# Designing a minibinder against a Vipunavirus PD(D/E)XK endonuclease domain-containing protein

The target is a PD(D/E)XK endonuclease domain-containing protein from Vipunavirus.

Target sequence: MDSTFQGYIGEMKAKAYFAALGYYVFSDDSGNSPVDFLVMKDGIVKKVQVKSTRGRNKADTGWEVQLKSVRTNKTANKVKHFDNTAQDFLFVYFPEIDKYKLLISSEITQKAAMLVKDIELR

Starting binder: QPPEFELVFELKERPRGSFVKLTFQYSSGELLFLYESEALGERRFIRIKGSSKEAIKKSLRRKLRKVAKKVGLSDEDVREVLRRVERELR

All structures and binding outcomes described here are computed predictions, not measurements.

## 1. Y35R + R44Y

Y35R + R44Y is predicted to bind far worse than the starting design. Binder Y35 originally hydrogen-bonds to target D29, while binder R44 forms a salt bridge with that aspartate and hydrogen-bonds to the backbone of target D28. The variant cannot be placed reliably, which suggests that the tyrosine and arginine cannot simply trade places around D29.

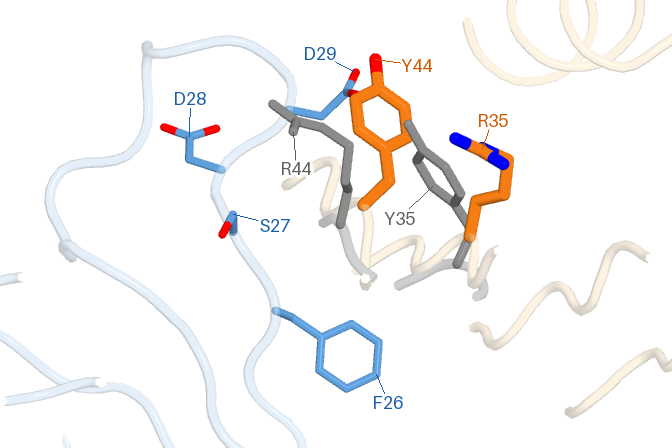
R44Y and Y35R are overlaid on the earlier pose, with old side chains in gray, new ones in orange and target F26, S27, D28 and D29 in blue. Only one of the repeated predictions is pictured each time, with dashes for its possible hydrogen bonds; some don't hold up in repeat predictions, and the text doesn't count them.

## 2. R44K + F45L + K70L

With R44K + F45L + K70L, the design is much less likely to bind, by the model, and has no dependable docked structure. Binder F45 normally pairs its backbone with target S27 and D29 and nestles against target F26, F37 and L38. Leucine may underfill that site, and K70L also removes a salt bridge to target D29, so the blame cannot be assigned.

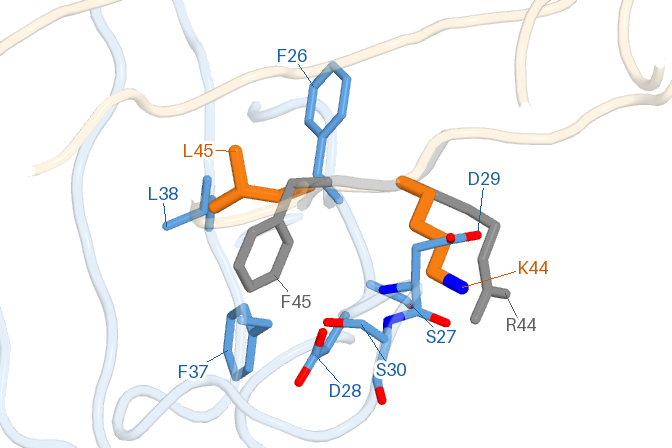
F45L and R44K are overlaid on the earlier pose near target F26, D29, F37 and L38.

## 3. S27E

The binder substitution S27E is predicted to impair binding severely. This serine, on the second strand, has no persistent contact with the target, yet glutamate leaves the binding mode uncertain. The contacts do not explain why.

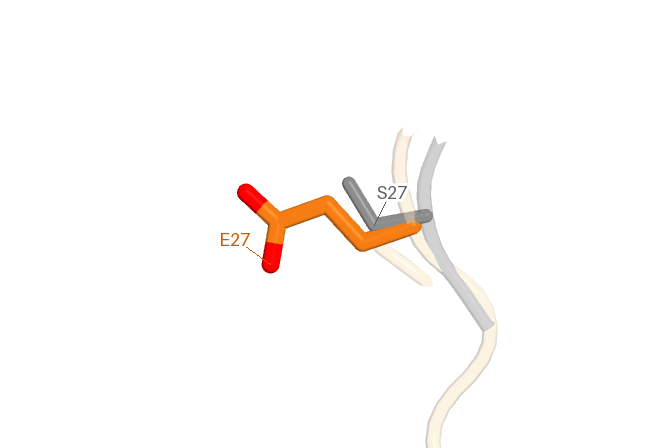
Binder S27E is overlaid on the earlier pose, with no target residue close enough to draw.

## 4. R44K + I46V + L60F

R44K + I46V + L60F is predicted to improve binding and becomes the best design so far. On the binder's fourth strand, K44 rests against target S27 and D29, giving up the arginine's salt bridge and hydrogen bond, while V46 keeps the contact with D29. Binder F60, in the helix, makes no lasting target contact, and binder Q25 now meets target V45.

A salt bridge from position 44 therefore seems dispensable, although no single substitution can take the credit.

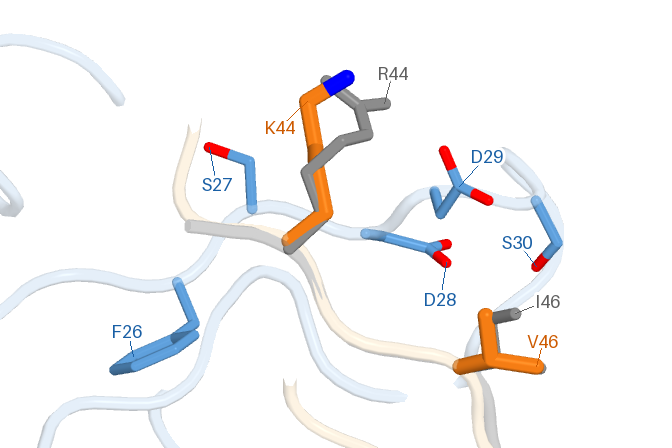
R44K and I46V are shown beside target S27, D28 and D29.

## 5. E30R + F45L

Predicted binding is far weaker with E30R + F45L, and no trustworthy complex emerges. Binder E30 forms a salt bridge with target K47, so arginine could turn attraction into repulsion. F45L again takes the aromatic ring out of the center of the interface. Either change could account for the loss.

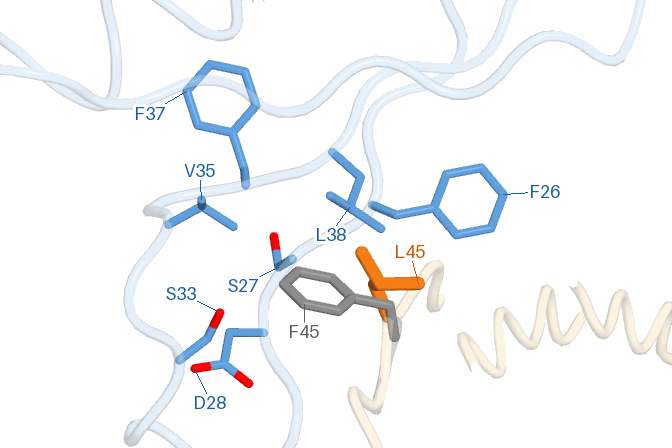
F45L is overlaid on the earlier pose among target F26, S33, V35, F37 and L38.

## 6. Q25E + L32V

Q25E + L32V makes binding much less likely, by the model. In the best design so far, binder Q25 leans on target V45, and binder L32 grazes target V45 and K47. The variant's position is unresolved, but adding a charge and shortening a nonpolar side chain plausibly suits the area around this valine poorly.

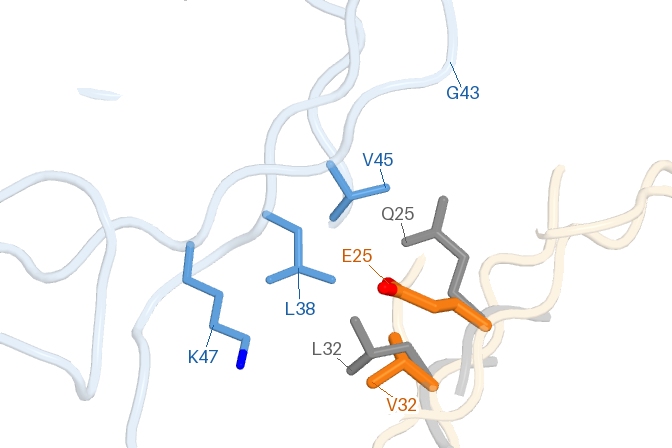
Q25E and L32V are overlaid on the earlier pose near target L38, G43, V45 and K47.

## 7. E6K + R47L

E6K + R47L is predicted to boost binding greatly, and both substitutions are carried forward. On the binder's first strand, E6 only brushes target G43, whereas K6 hydrogen-bonds to its backbone. Lysine can donate to a backbone carbonyl, which a charged glutamate cannot.

Binder L47 touches target P34 just as the arginine does, but a nonpolar side chain may suit the proline ring better. Both changes could contribute.

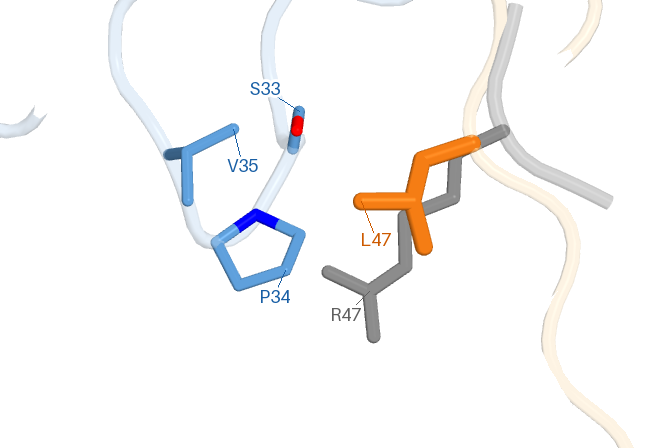
R47L is shown next to target S33, P34 and V35.

## 8. Q25L + L34V

The Q25L + L34V variant is predicted to bind more weakly than the best design so far. Binder L25 retains the contact with target V45. On the third strand, however, binder L34 spans target F26, L38 and V45, and the shorter valine reaches only F26. Binder T23 also loses target M40. The thinner hydrophobic packing probably outweighs a new salt bridge between binder K44 and target D29.

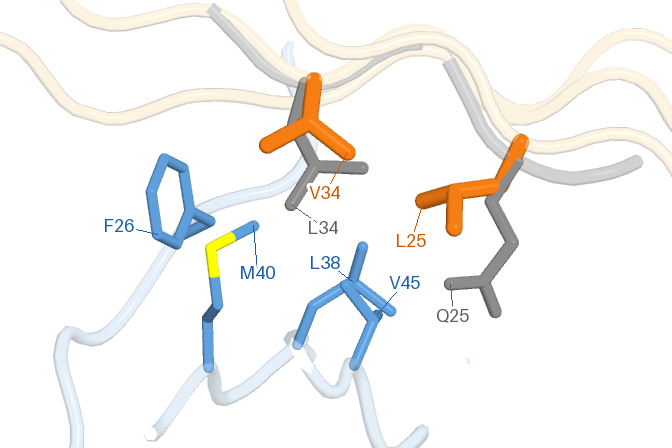
L34V and Q25L are shown with target F26, L38, M40 and V45.

## 9. L34R + E36D

L34R + E36D is predicted to diminish binding sharply, leaving no reliable placement. Arginine would bring a charge into the hydrophobic patch of target F26, L38 and V45. That seems a likelier cause than shortening binder E36, which only skims target F26, but the two effects are not separated.

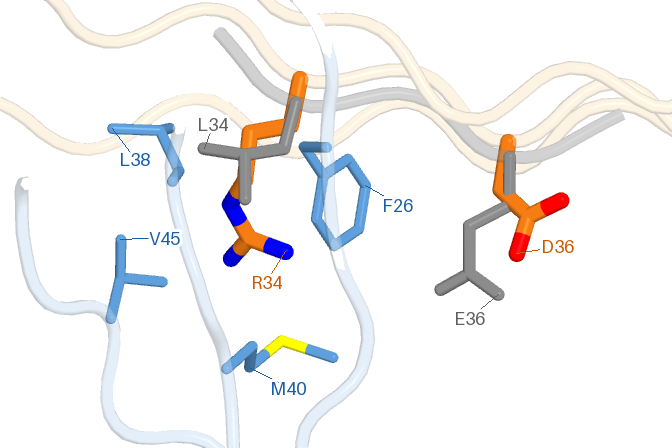
L34R and E36D appear with target F26, L38, M40 and V45.

## 10. K6L + L34I + F45I

By the model, K6L + L34I + F45I is far less likely to bind. Its docked arrangement is uncertain, so any explanation rests on the old contacts. Leucine cannot make binder K6's hydrogen bond to target G43. The isoleucines, branched close to the backbone, may also fit target F26 and L38 less well than binder L34 and F45 do, despite being hydrophobic.

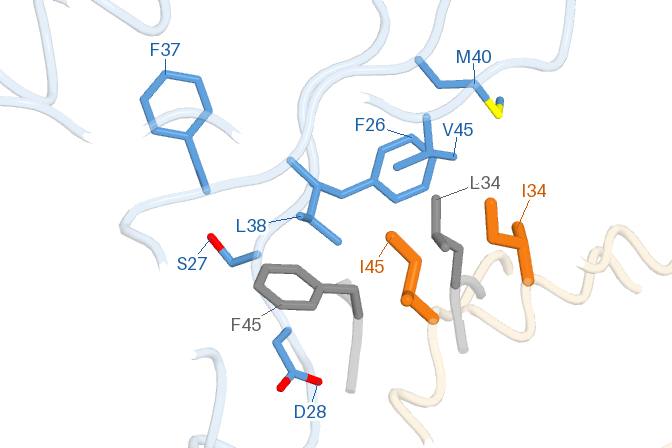
F45I and L34I are drawn with target F26, F37, L38, M40 and V45.

## 11. T23G + E30G + E36H

Predicted binding is much worse for T23G + E30G + E36H. The glycines remove binder T23's contact with target M40 and binder E30's salt bridge to target K47, while H36 stays at the fringe of target F26. Binder F5 picks up target M40 and V45, but binder K6, L34 and F45 lose target G43, V45 and V35, respectively. Glycine is also a poor strand former, so the binder's sheet may loosen.

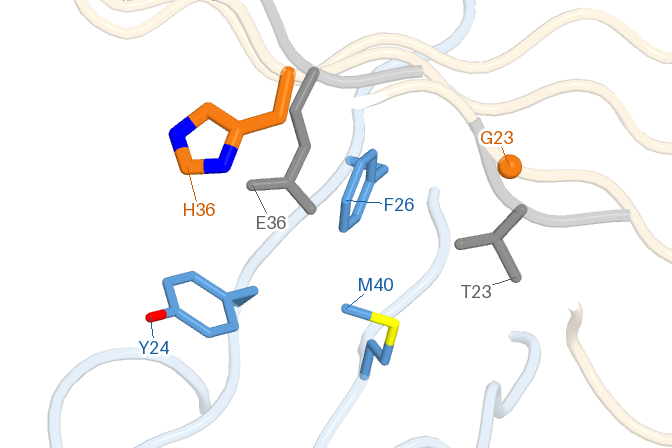
E36H and T23G are shown near target Y24, F26 and M40.

## 12. L34M + K44Y

L34M + K44Y is predicted to impair binding. Binder M34 keeps the leucine's partners and adds target M40, which binder T23 loses. Binder Y44 lies against target S27 and D29, where the lysine in the best design so far meets only D29. These broader contacts do not explain the decline, though losing a positive charge beside the aspartate might matter.

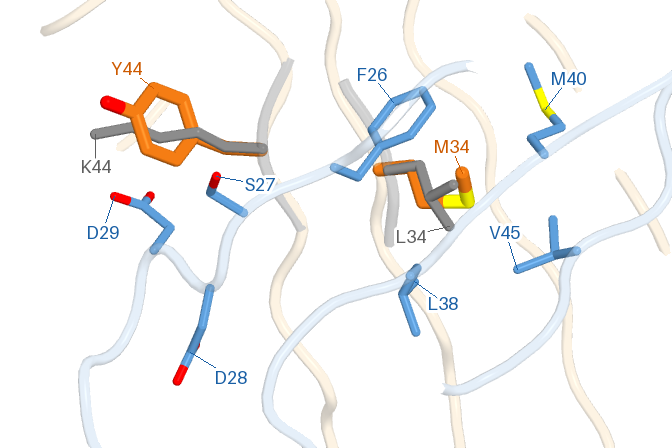
L34M and K44Y appear alongside target F26, S27, D29, L38, M40 and V45.

## 13. Q25Y + Y35V + V46R

With Q25Y + Y35V + V46R, the design is predicted to bind worse. Binder Y25 stays on target V45 and hydrogen-bonds to the backbone of target G43, but binder K6 loses its own bond there. Similarly, binder R46 gains a salt bridge to target D29 while Y35V removes the hydrogen bond and packing with that residue.

The new polar contacts thus appear merely to replace old ones, while binder T23 parts from target M40 and binder L34 from target L38.

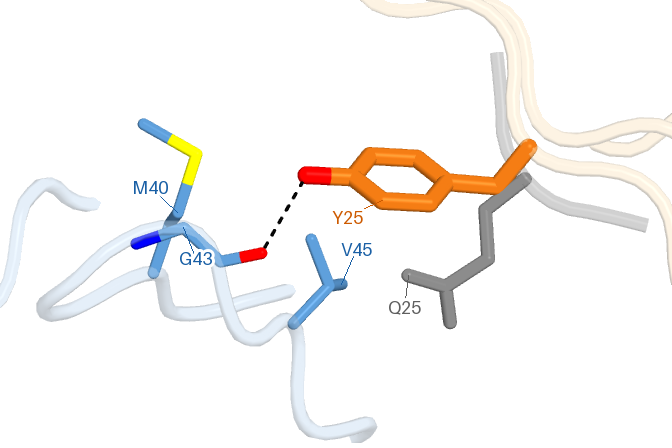
Q25Y is shown with target M40, G43 and V45.

## 14. Q25W + L34I + K44F

Q25W + L34I + K44F is predicted to bind far more weakly. Binder W25 and F44 keep their respective contacts with target V45 and D29, but their rings find no new partners. Binder I34, like the earlier valine, holds only target F26, which again suggests that beta-branching fits poorly here. The links from binder K6 to target G43 and from binder T23 to target M40 also disappear.

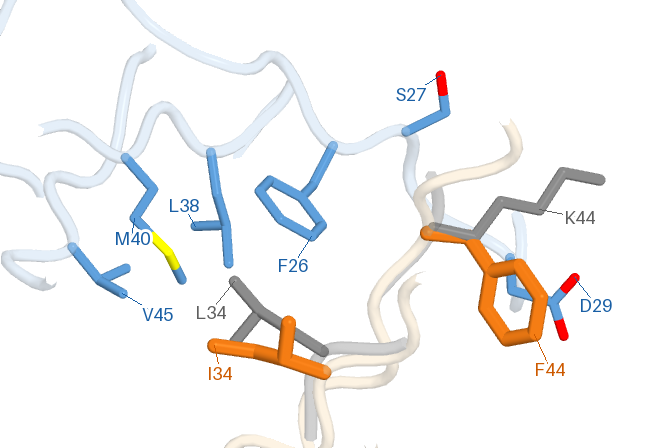
L34I and K44F are drawn beside target F26, D29, L38 and V45.

## 15. K6T + E36R + K44R

K6T + E36R + K44R makes the design less likely to bind, by the model. Threonine at binder position 6 loses the hydrogen bond to target G43, presumably for lack of reach. Binder R36 leaves target F26, and R44 touches target D29 without recovering its original salt bridge. Binder T23 loses target M40 as well. Gains elsewhere, including a hydrogen bond from binder Q25 to the target G43 backbone, apparently do not compensate.

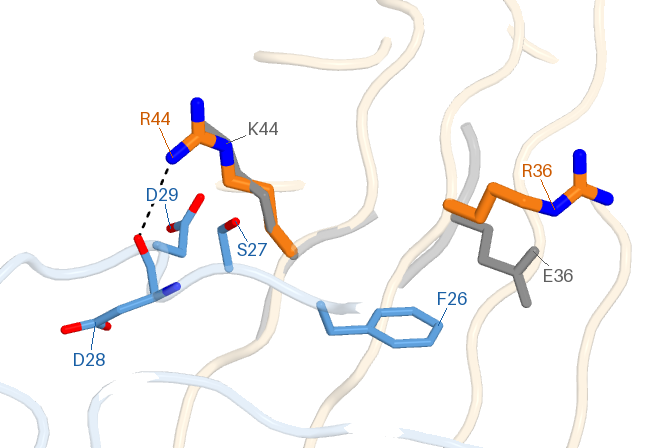
K44R and E36R are shown near target F26, S27, D28 and D29.

## 16. L47Y

The L47Y variant is predicted to bind more tightly and becomes the best design so far. Leucine contacts only target P34, whereas tyrosine covers both S33 and P34. Aromatic rings often sit favorably against proline, which may explain the gain even though binder F45 loses its contact with target V35.

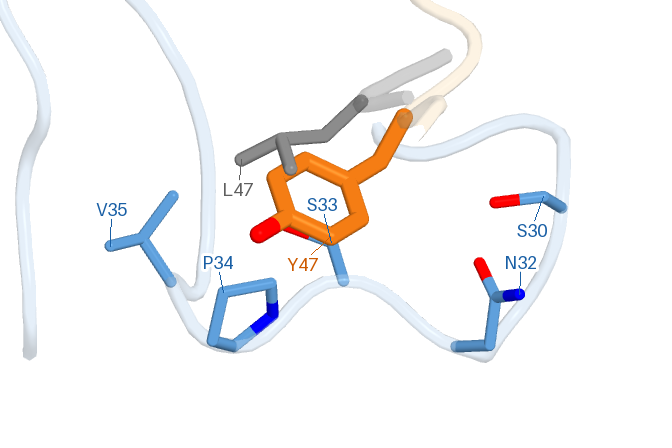
L47Y is shown against target N32, S33, P34 and V35.

## 17. Y47R

Y47R, which restores the starting residue, is predicted to diminish binding greatly. Arginine keeps target P34 but loses S33, and binder E36 no longer rests on target F26. As the only substitution, it shows that the predictions strongly prefer tyrosine here, perhaps because a flexible, charged side chain covers this loop less well than a flat ring.

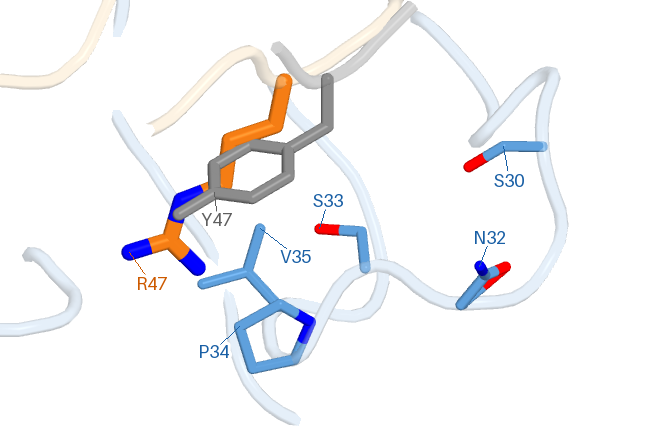
Y47R is shown against target N32, S33, P34 and V35.

## The final design and what this target wants

The best design overall is variant 16, which carries E6K + R44K + I46V + R47Y + L60F. It is predicted to bind far better than the starting design, with a confidently modelled interface.

Final binder: QPPEFKLVFELKERPRGSFVKLTFQYSSGELLFLYESEALGERKFVYIKGSSKEAIKKSFRRKLRKVAKKVGLSDEDVREVLRRVERELR

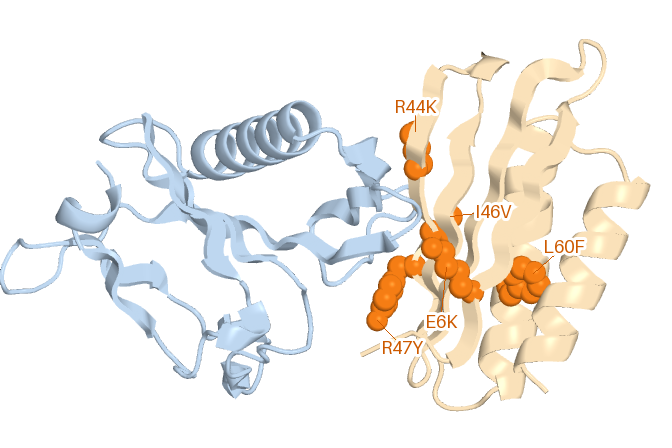
The final complex is shown with the target in pale blue, the binder in pale orange and the side chains that differ from the start as orange spheres.

The predictions favor a binder strand that pairs with the target's backbone, through binder R43 to target S27 and binder F45 to target S27 and D29. Beside it, they favor phenylalanine at binder position 45 and leucine at 34 to cover target F26, F37, L38 and V45. Every variant replacing either residue fares worse, though always with other substitutions present. The clearest single-position preference is for tyrosine at binder position 47, over target S33 and P34.

Around this core, the favored design has a long hydrogen-bond donor, K6, for the target G43 backbone and an acid, E30, for target K47. Binder Y35 hydrogen-bonds to target D29, with K44 and V46 alongside, while binder T23 and Q25 cover target M40 and V45.

The predictions argue against arginine at binder position 47 and glutamate at binder position 27. More tentatively, they disfavor charged or beta-branched residues at 34, loss of the ring at 45, glycines in the contacting strands, and trading hydrophobic packing for a salt bridge to target D29.